Tuning an antibody against a Bacillota carboxypeptidase family protein

The starting design is an antibody Fv that sits across several strands and loops of its target, a carboxypeptidase family protein from Bacillota, possibly just one domain of it.

Target: MSYILSASSVQMPTTMEQDQLAVDLGITEVEGVVVHGKITDGENAEPIEGAIVKAFFTNPNTEELEGLTHTFSGCDGNYMLYIPPTVEIDDSENPGQKIDYPLAGKEIIIQAVGAENIGDPYECPEVPT

Starting design: VH: QVQLQQSDAELVKPGASVKISCKASGYLVNFYKIHWVKQKPEQGLEWIGYIKISNGDTKYNEKFKGKATLTADKSSSTAYMQLNSLTSEDSAVYFCKMAGPQYWGQGTTLTVSS VL: DIVMTQSQKFMSTSLGNRVSVTCKASQNVYTKVAWFQQKPGQSPKTLIYSASKRNSGVPDRFTGSGSGTDFTLTINNVQSEDLAEYFCQQSRNETPTFGGGTKLEIK

Backbone model:
């Protein structure tokens, strides 16, 4: 079960008499899936921060691999991708028009591309960039 | 820039087996289907089957079940087609073709002769 | 099981002319048709995919049209290097089949 968050804002208090603020957000249930995992150095099993993690599907009209979405691995090497329930492709029955192609039951290719990491390994909280 | 490099021509005797290779190089090549196609003079092109190198998934033309066996080596990005119990009817040029990027190998000529 | 029929096995034309190669499917294949060019002694080369989309590096004079069961490869301004055999292929159900081919001769 997945959700889409709404946005809200909070006004900071003008005095320090209040040490807690609550913001309620409404979310809408969506039918996509979350793919998650960890990116490591294949030789040493060391987490890789800042790796680009891409998701692809096979376009059934062309058989080309096309990009769906991407993310970056966090400082601990973890990543999380949201795969929507459909993707827009050309409608093979009505040339020039688009149709929503369902991704349920389809193969999704996940590729990680490493990033250069400047600084000490394992100092996760100090420096993303 | 996909490239498909096939193994050299083969001359074999009836009843033997042969294994033809197709080495793929390029971006994400293991995740595309590699199709095998037979071409005899005067008879056009026949689809044999496909294999996906990444997971070994195959599909065969019913006509070639038992004749052809498709395998792959993921680490070398190489697809293989083994043809068994060869007869003169198997003499042909065999191509591998990658779906998606629409690239063809150079072909492997098989001659089955006594 | 889907039969692709190219009714013209041979065609002759002159340089600069327009020629059309036809292909008929035995059942609806939507737009899942490709066209290949094969010159003597060479491997096939993909010209058109998805019925009308030109493959990379293919000259504008090659165009594909059609959907359903009737498909056409049109070659405008025929050049001497277009001497080849042309094949159609359907891929509707992951079991592709090919047309018998059309050999283009240039006088």
């Amino acid at each position: 079960m997945s959700y889409i968050l709404s946005a809200s804002s909070v006004q900071m208090p003008t005095t320090m008499e209040q040490d807690q603020l609550a913001v309620d957000l409404g979310i809408t249930e969506v039918e996509g899936v979350v793919v998650h995992g960890k990116i490591t150095d294949g030789e040493n099993a060391e987490p890789i921060e800042g790796a680009i993690v891409k998701a692809f599907f096979t376009n059934p009209n062309t058989e080309e691999l096309e990009g769906l979405t991407h993310t970056f691995s966090g400082c601990d090497g973890n990543y999380m991708l949201y795969i929507p329930p459909t993707v827009e492709i050309d409608d093979s029955e009505n040339p020039g028009q688009k149709i929503d192609y369902p991704l349920a039951g389809k193969e999704i290719i996940i590729q990680a591309v490493g990033a250069e990491n400047i600084g000490d390994p394992y100092e996760c909280p100090e420096v993303p960039t | 820039q996909v490239q498909l490099q096939q193994s050299d021509a083969e001359l074999v005797k009836p009843g033997a087996s042969v294994k033809i290779s197709c080495k793929a190089s390029g971006y994400l090549v293991n995740f595309y289907k590699i199709h095998w196609v037979k071409q005899k003079p005067e008879q056009g092109l026949e689809w044999i089957g496909y294999i996906k190198i990444s997971n070994g998934d195959t599909k065969y033309n019913e006509k070639f079940k038992g004749k052809a066996t498709l395998t792959a080596d993921k680490s070398s990005s190489t697809a293989y087609m083994q043809l068994n119990s060869l007869t003169s009817e198997d003499s042909a040029v065999y191509f591998c073709k990658m779906a998606g990027p629409q690239y063809w190998g150079q072909g492997t000529t098989l001659t089955v002769s006594s | 099981d889907i039969v692709m029929t190219q009714s013209q096995k041979f065609m002759s034309t002159s340089l600069g002319n327009r020629v059309s190669v036809t292909c008929k499917a035995s059942q609806n294949v939507y737009t899942k048709v490709a066209w290949f060019q094969q010159k003597p002694g060479q491997s096939p080369k993909t010209l058109i995919y998805s019925a009308s989309k030109r493959n990379s590096g293919v000259p504008d004079r090659f165009t594909g049209s059609g959907s359903g069961t009737d498909f056409t490869l049109t070659i405008n301004n025929v050049q001497s290097e277009d001497l080849a055999e042309y094949f159609c292929q359907q891929s509707r159900n992951e079991t592709p089949t090919f047309g018998g081919g059309t050999k283009l001769e240039i006088k």

Numbering is sequential along each chain. Heavy-chain CDR-H1 lies against the target's F56, E64, L65, I109 and Q111, while the light chain meets T62 and the loop carrying D90, S92 and E93. Nothing here is measured: structures are predicted, and binding changes reflect how a model judges each variant's interface. Each variant is built on, and compared with, the best design so far, called the reference.

1. Heavy-chain Y32 rests against the target's E64 and L65, hydrogen bonding to the L65 backbone, and heavy-chain K52 forms a salt bridge with E107. What does Y32I+K52F do? It is predicted to impair binding severely. The model cannot place this variant reliably. Neither new side chain can hydrogen bond or carry charge, so either loss could be responsible.

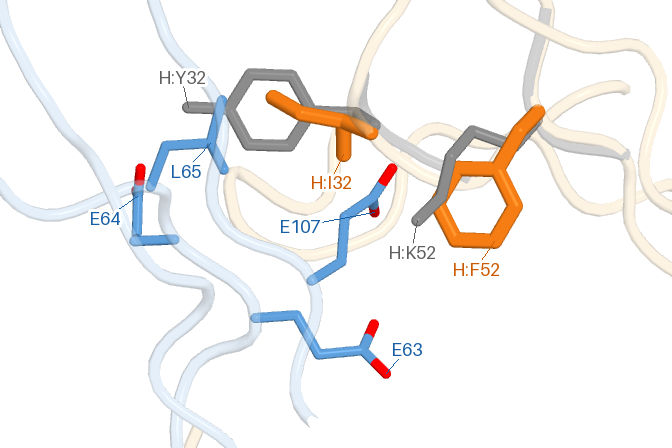
Heavy-chain Y32I+K52F overlaid on the reference pose near target E63, E64, L65 and E107, with old side chains gray, new ones orange and target residues blue. In every panel, a dashed line is a polar contact in that particular model; the text follows the consensus of the predictions, so the two can differ.

2. Heavy-chain P101, in CDR-H3, only grazes the target's E64. How does P101R fare? The modelled interaction gets stronger, and this variant becomes the reference. R101 lies against E64, while light-chain T31 and K32 gain contact with target S92 and N61, respectively. A long, positive side chain plausibly suits this acidic patch, although no salt bridge appears.

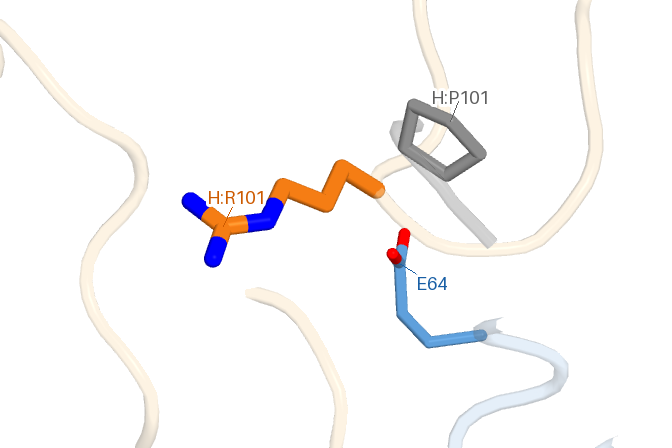
Heavy-chain P101R beside target E64.

3. Heavy-chain K52 pairs with the target's E107, and light-chain K32 touches N61 and hydrogen bonds to the P60 backbone. What follows from K52R+K32F? The pair is expected to reduce affinity, so the reference stands. R52 keeps the salt bridge. F32 meets N61 and S92 without the hydrogen bond, and light-chain T31 loses a contact with S92. Either bulkier side chain may fit less well.

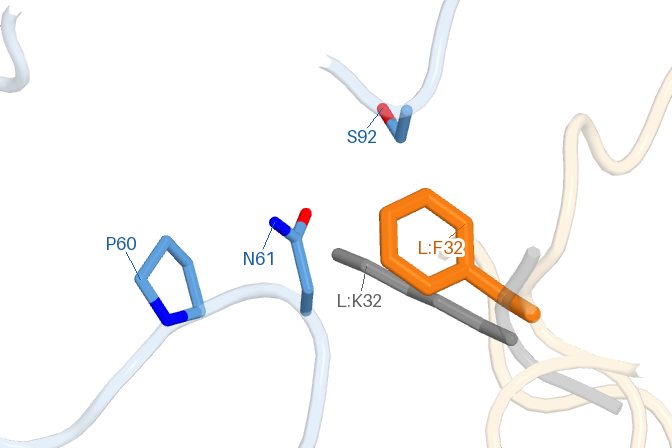
Light-chain K32F with target P60, N61 and S92.

4. Heavy-chain Y32 now hydrogen bonds to the target's E64 as well as L65, while heavy-chain A99 touches E63 and G100 skims T62 through E64. What comes of Y32R+A99Y+G100N? The modelled interaction gets much weaker, and no dependable pose emerges. Losing the tyrosine ring or crowding CDR-H3 could each explain it.

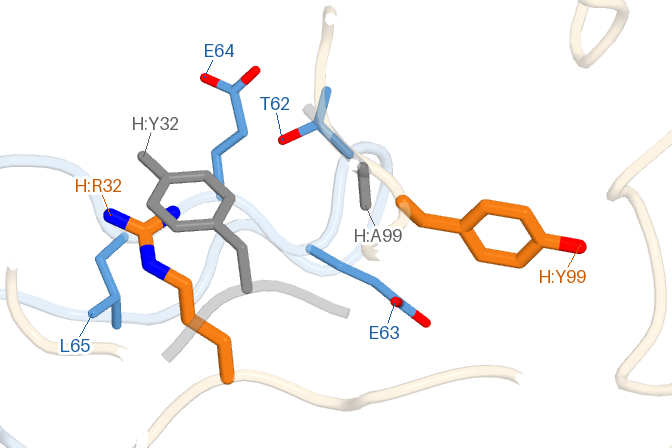
Heavy-chain Y32R+A99Y near target T62, E63, E64 and L65.

5. Light-chain Y30 leans on the target's S92 and E93, and light-chain K32 still engages P60 and N61. How does Y30G+K32L compare? It is expected to enhance affinity and becomes the reference. G30 hardly reaches the target, while L32 contacts N61 and S92. Light-chain T31 gains a backbone-to-backbone hydrogen bond with S92 and contact with P95, and light-chain R92 forms a salt bridge with E93. Trimming CDR-L1 probably lets it settle closer, though neither edit is tested alone.

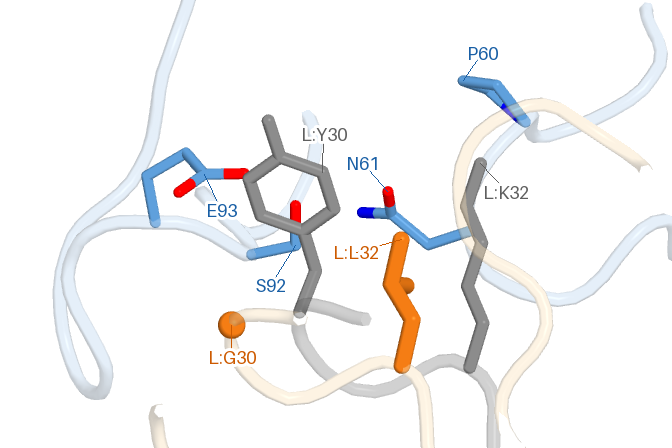
Light-chain Y30G+K32L with target P60, N61, S92 and E93.

6. Heavy-chain K33 forms a salt bridge with the target's E63, which heavy-chain A99 also touches. What is the effect of K33L+A99G? The edits are predicted to improve binding, and both are carried forward. L33 lies against E63, G99 brushes T62 and E63, and heavy-chain H35 gains a hydrogen bond to E63. Together the edits may give the glutamate room to reach this new partner, offsetting the lost salt bridge.

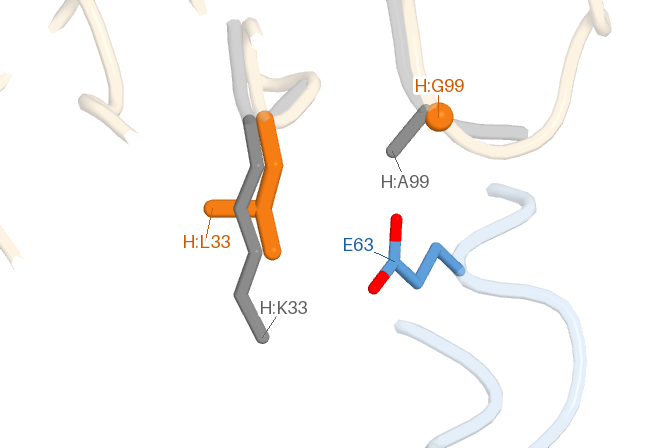
Heavy-chain K33L+A99G around target E63.

7. Heavy-chain F31 contacts the target's I109, while light-chain T95 has no lasting contact. What does F31Y+T95S change? Predicted binding stays about level, and neither edit is kept. Y31 touches L65 as well as I109, and S95 remains out of contact. Either ring seems able to cover this hydrophobic spot.

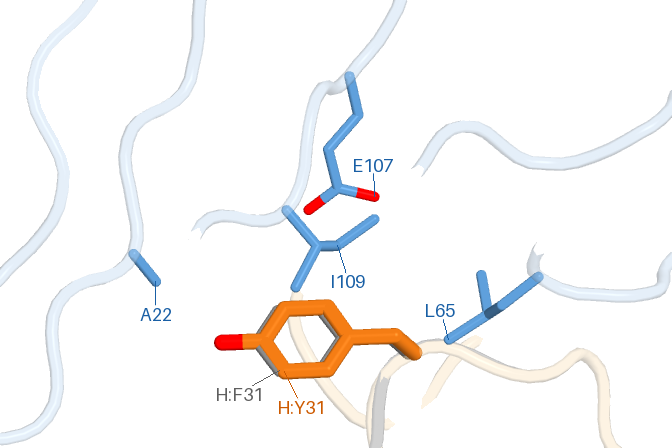
Heavy-chain F31Y near target L65, E107 and I109, with the reference overlaid on the new pose.

8. Heavy-chain Y27 touches and hydrogen bonds to the target's Q111, heavy-chain L33 meets E63, and heavy-chain R101 now only skims E64. Where does Y27R+L33M+R101K lead? Expected affinity hardly moves, so the reference remains. R27 merely grazes F56 and Q111, M33 keeps the E63 contact, and K101 forms a salt bridge with E64. Light-chain T31 loses a contact with S92. Gains and losses may cancel, or each may matter little.

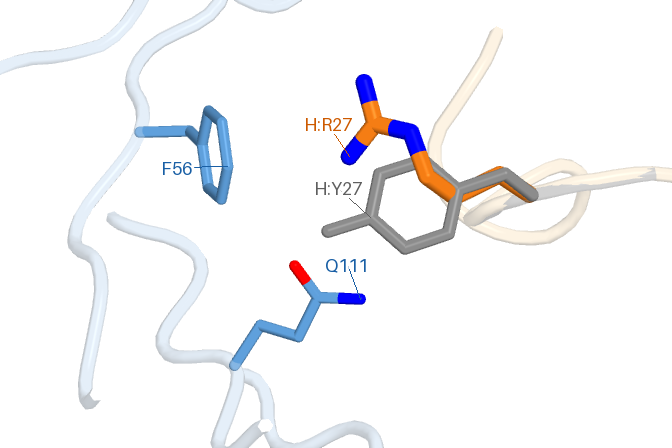
Heavy-chain Y27R near target F56 and Q111, with the reference overlaid on the new pose.

9. Light-chain S52, in CDR-L2, makes no persistent contact with the target. Does S52T matter? The modelled interaction is essentially unchanged, and the edit is set aside. T52 also stays clear, so its extra methyl group presumably has nothing to meet.

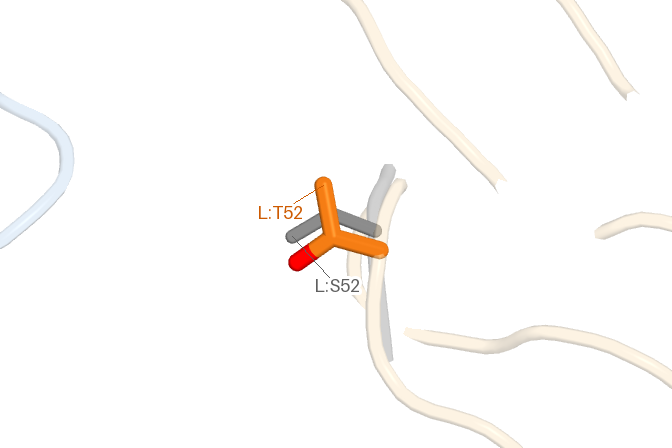
Light-chain S52T, with no target residue close enough to show.

10. Heavy-chain Q102 lightly brushes the target's T62. What happens with Q102E? Binding is predicted to stay much the same, and the reference holds. E102 makes no stable contact, so its charge probably lies too far from the target's acidic residues to matter.

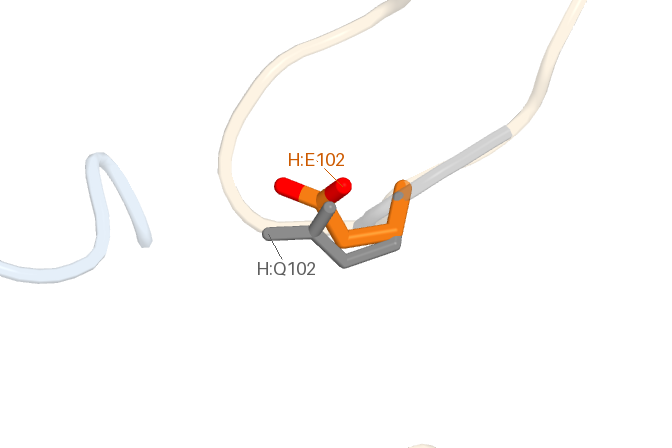
Heavy-chain Q102E, with the reference overlaid on the new pose and no target residue in range.

11. Heavy-chain Y32 sits against the target's E64 and L65, hydrogen bonding to E64, and heavy-chain G100 now shares a backbone hydrogen bond with T62. How does Y32D+G100T perform? It is expected to reduce affinity sharply, leaving the pose uncertain. Aspartate would put negative charge beside E64, and threonine would add bulk where the backbones meet. Either could be the cause.

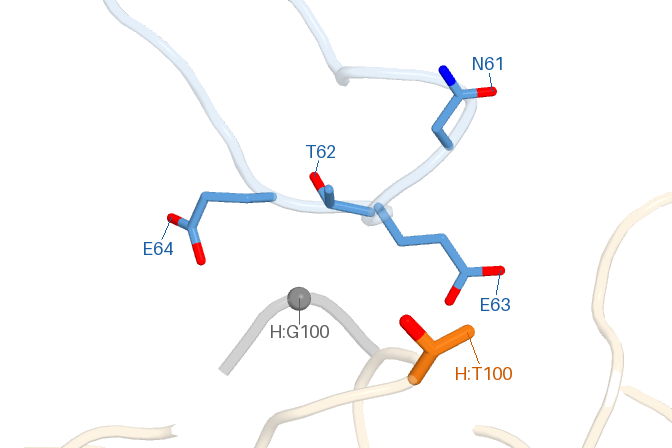
Heavy-chain G100T overlaid on the reference pose near target N61, T62, E63 and E64.

12. Heavy-chain L28 nestles among the target's F56, L65 and Q111, heavy-chain L33 touches E63, and light-chain G30 skirts S92 and E93. What results from L28F+L33E+G30R? The combination is predicted to impair binding badly, and the model finds no convincing placement. F28 may overfill its niche, E33 may repel E63, or R30 may obstruct the loop; the variant cannot separate these.

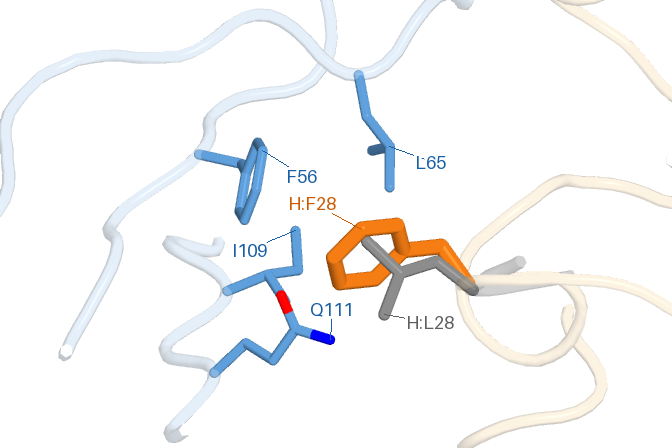
Heavy-chain L28F overlaid on the reference pose near target F56, L65, I109 and Q111.

13. Heavy-chain Y27 rests on the target's Q111 and hydrogen bonds to it. What does removing the hydroxyl with Y27F do? Expected affinity is about the same, and the edit is not retained. F27 contacts F56 and Q111, while light-chain T31 loses a contact with S92. The hydrogen bond appears dispensable.

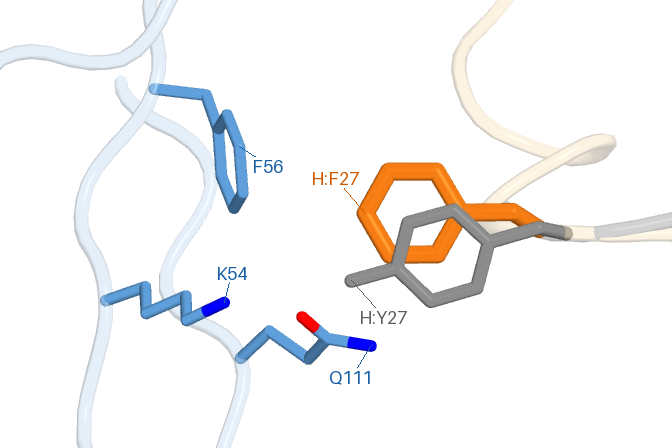
Heavy-chain Y27F with target K54, F56 and Q111.

14. Heavy-chain Y27 and F31 contact the target's Q111 and I109, respectively, while light-chain V33 has no regular contact. What about Y27G+F31Y+V33F? The modelled interaction gets stronger, making this the reference. Y31 stays on I109, neither G27 nor F33 holds a target contact, and light-chain T31 loses a contact with S92. These contacts do not explain the gain. F31Y showed no benefit in variant 7, so a change in loop shape from the other edits is one possibility.

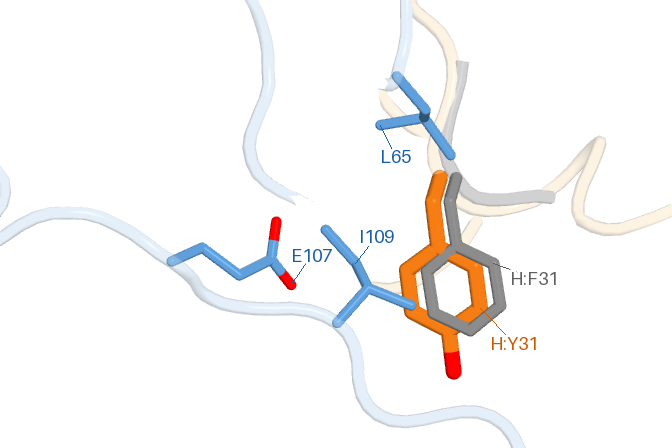
Heavy-chain F31Y with target L65, E107 and I109.

15. Heavy-chain K52 retains its salt bridge with the target's E107, and heavy-chain Q102 skims T62. How does K52H+Q102I turn out? It is expected to reduce affinity and is dropped. H52 scarcely reaches E107, and I102 stays out of contact. Since Q102E changed little, the likelier cause is exchanging lysine for the shorter, mostly uncharged histidine.

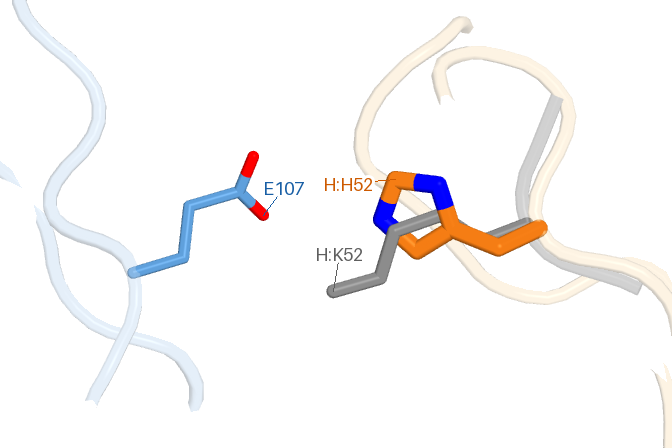
Heavy-chain K52H beside target E107.

16. Heavy-chain L33 lies against the target's E63. What does L33F bring? Predicted binding shows no clear change, so leucine stays. F33 keeps the E63 contact, suggesting that this position accepts uncharged side chains of several shapes.

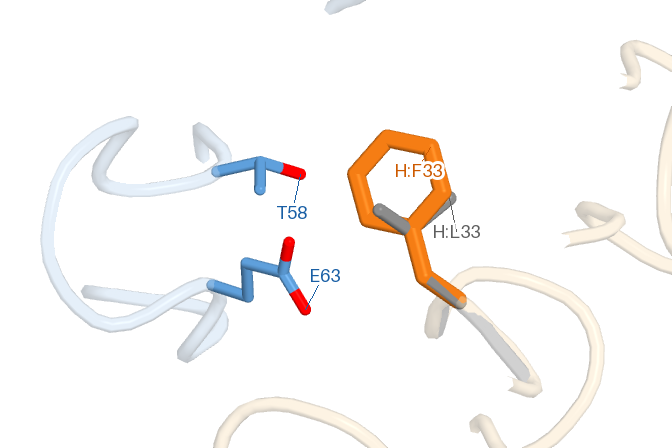
Heavy-chain L33F with target T58 and E63.

The best design is variant 14, which carries heavy-chain Y27G+F31Y+K33L+A99G+P101R and light-chain Y30G+K32L+V33F. It is predicted to bind far more strongly than the starting design, with moderate confidence in the modelled interface.

Final design: VH: QVQLQQSDAELVKPGASVKISCKASGGLVNYYLIHWVKQKPEQGLEWIGYIKISNGDTKYNEKFKGKATLTADKSSSTAYMQLNSLTSEDSAVYFCKMGGRQYWGQGTTLTVSS VL: DIVMTQSQKFMSTSLGNRVSVTCKASQNVGTLFAWFQQKPGQSPKTLIYSASKRNSGVPDRFTGSGSGTDFTLTINNVQSEDLAEYFCQQSRNETPTFGGGTKLEIK

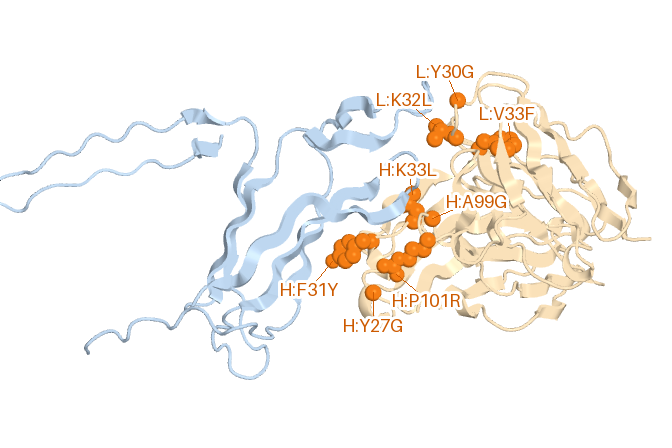
The final complex, with the target pale blue, the binder pale orange and side chains that differ from the start as orange spheres.

For this target, the predictions favor heavy-chain leucine at 28 and an aromatic ring at 31 to cover F56, L65 and I109, with Y32 against E64 and L65. Target E63 suits an uncharged heavy-chain residue 33 and a hydrogen bond from H35. In CDR-H3, the predictions favor glycines at 99 and 100, the latter bonding to T62, and a positive side chain at 101 near E64.

On the light chain, they favor G30 with L32, leaving T31 to bond with target S92 while Y49 meets T62. Salt bridges complete the interface: heavy-chain K52 with target E107, light-chain K53 with D90, and light-chain R92 with E93.

The predictions argue against replacing heavy-chain Y32 or K52, enlarging heavy-chain L28 or G100, and putting acidic residues beside target E63 and E64, although each warning comes from variants with several edits.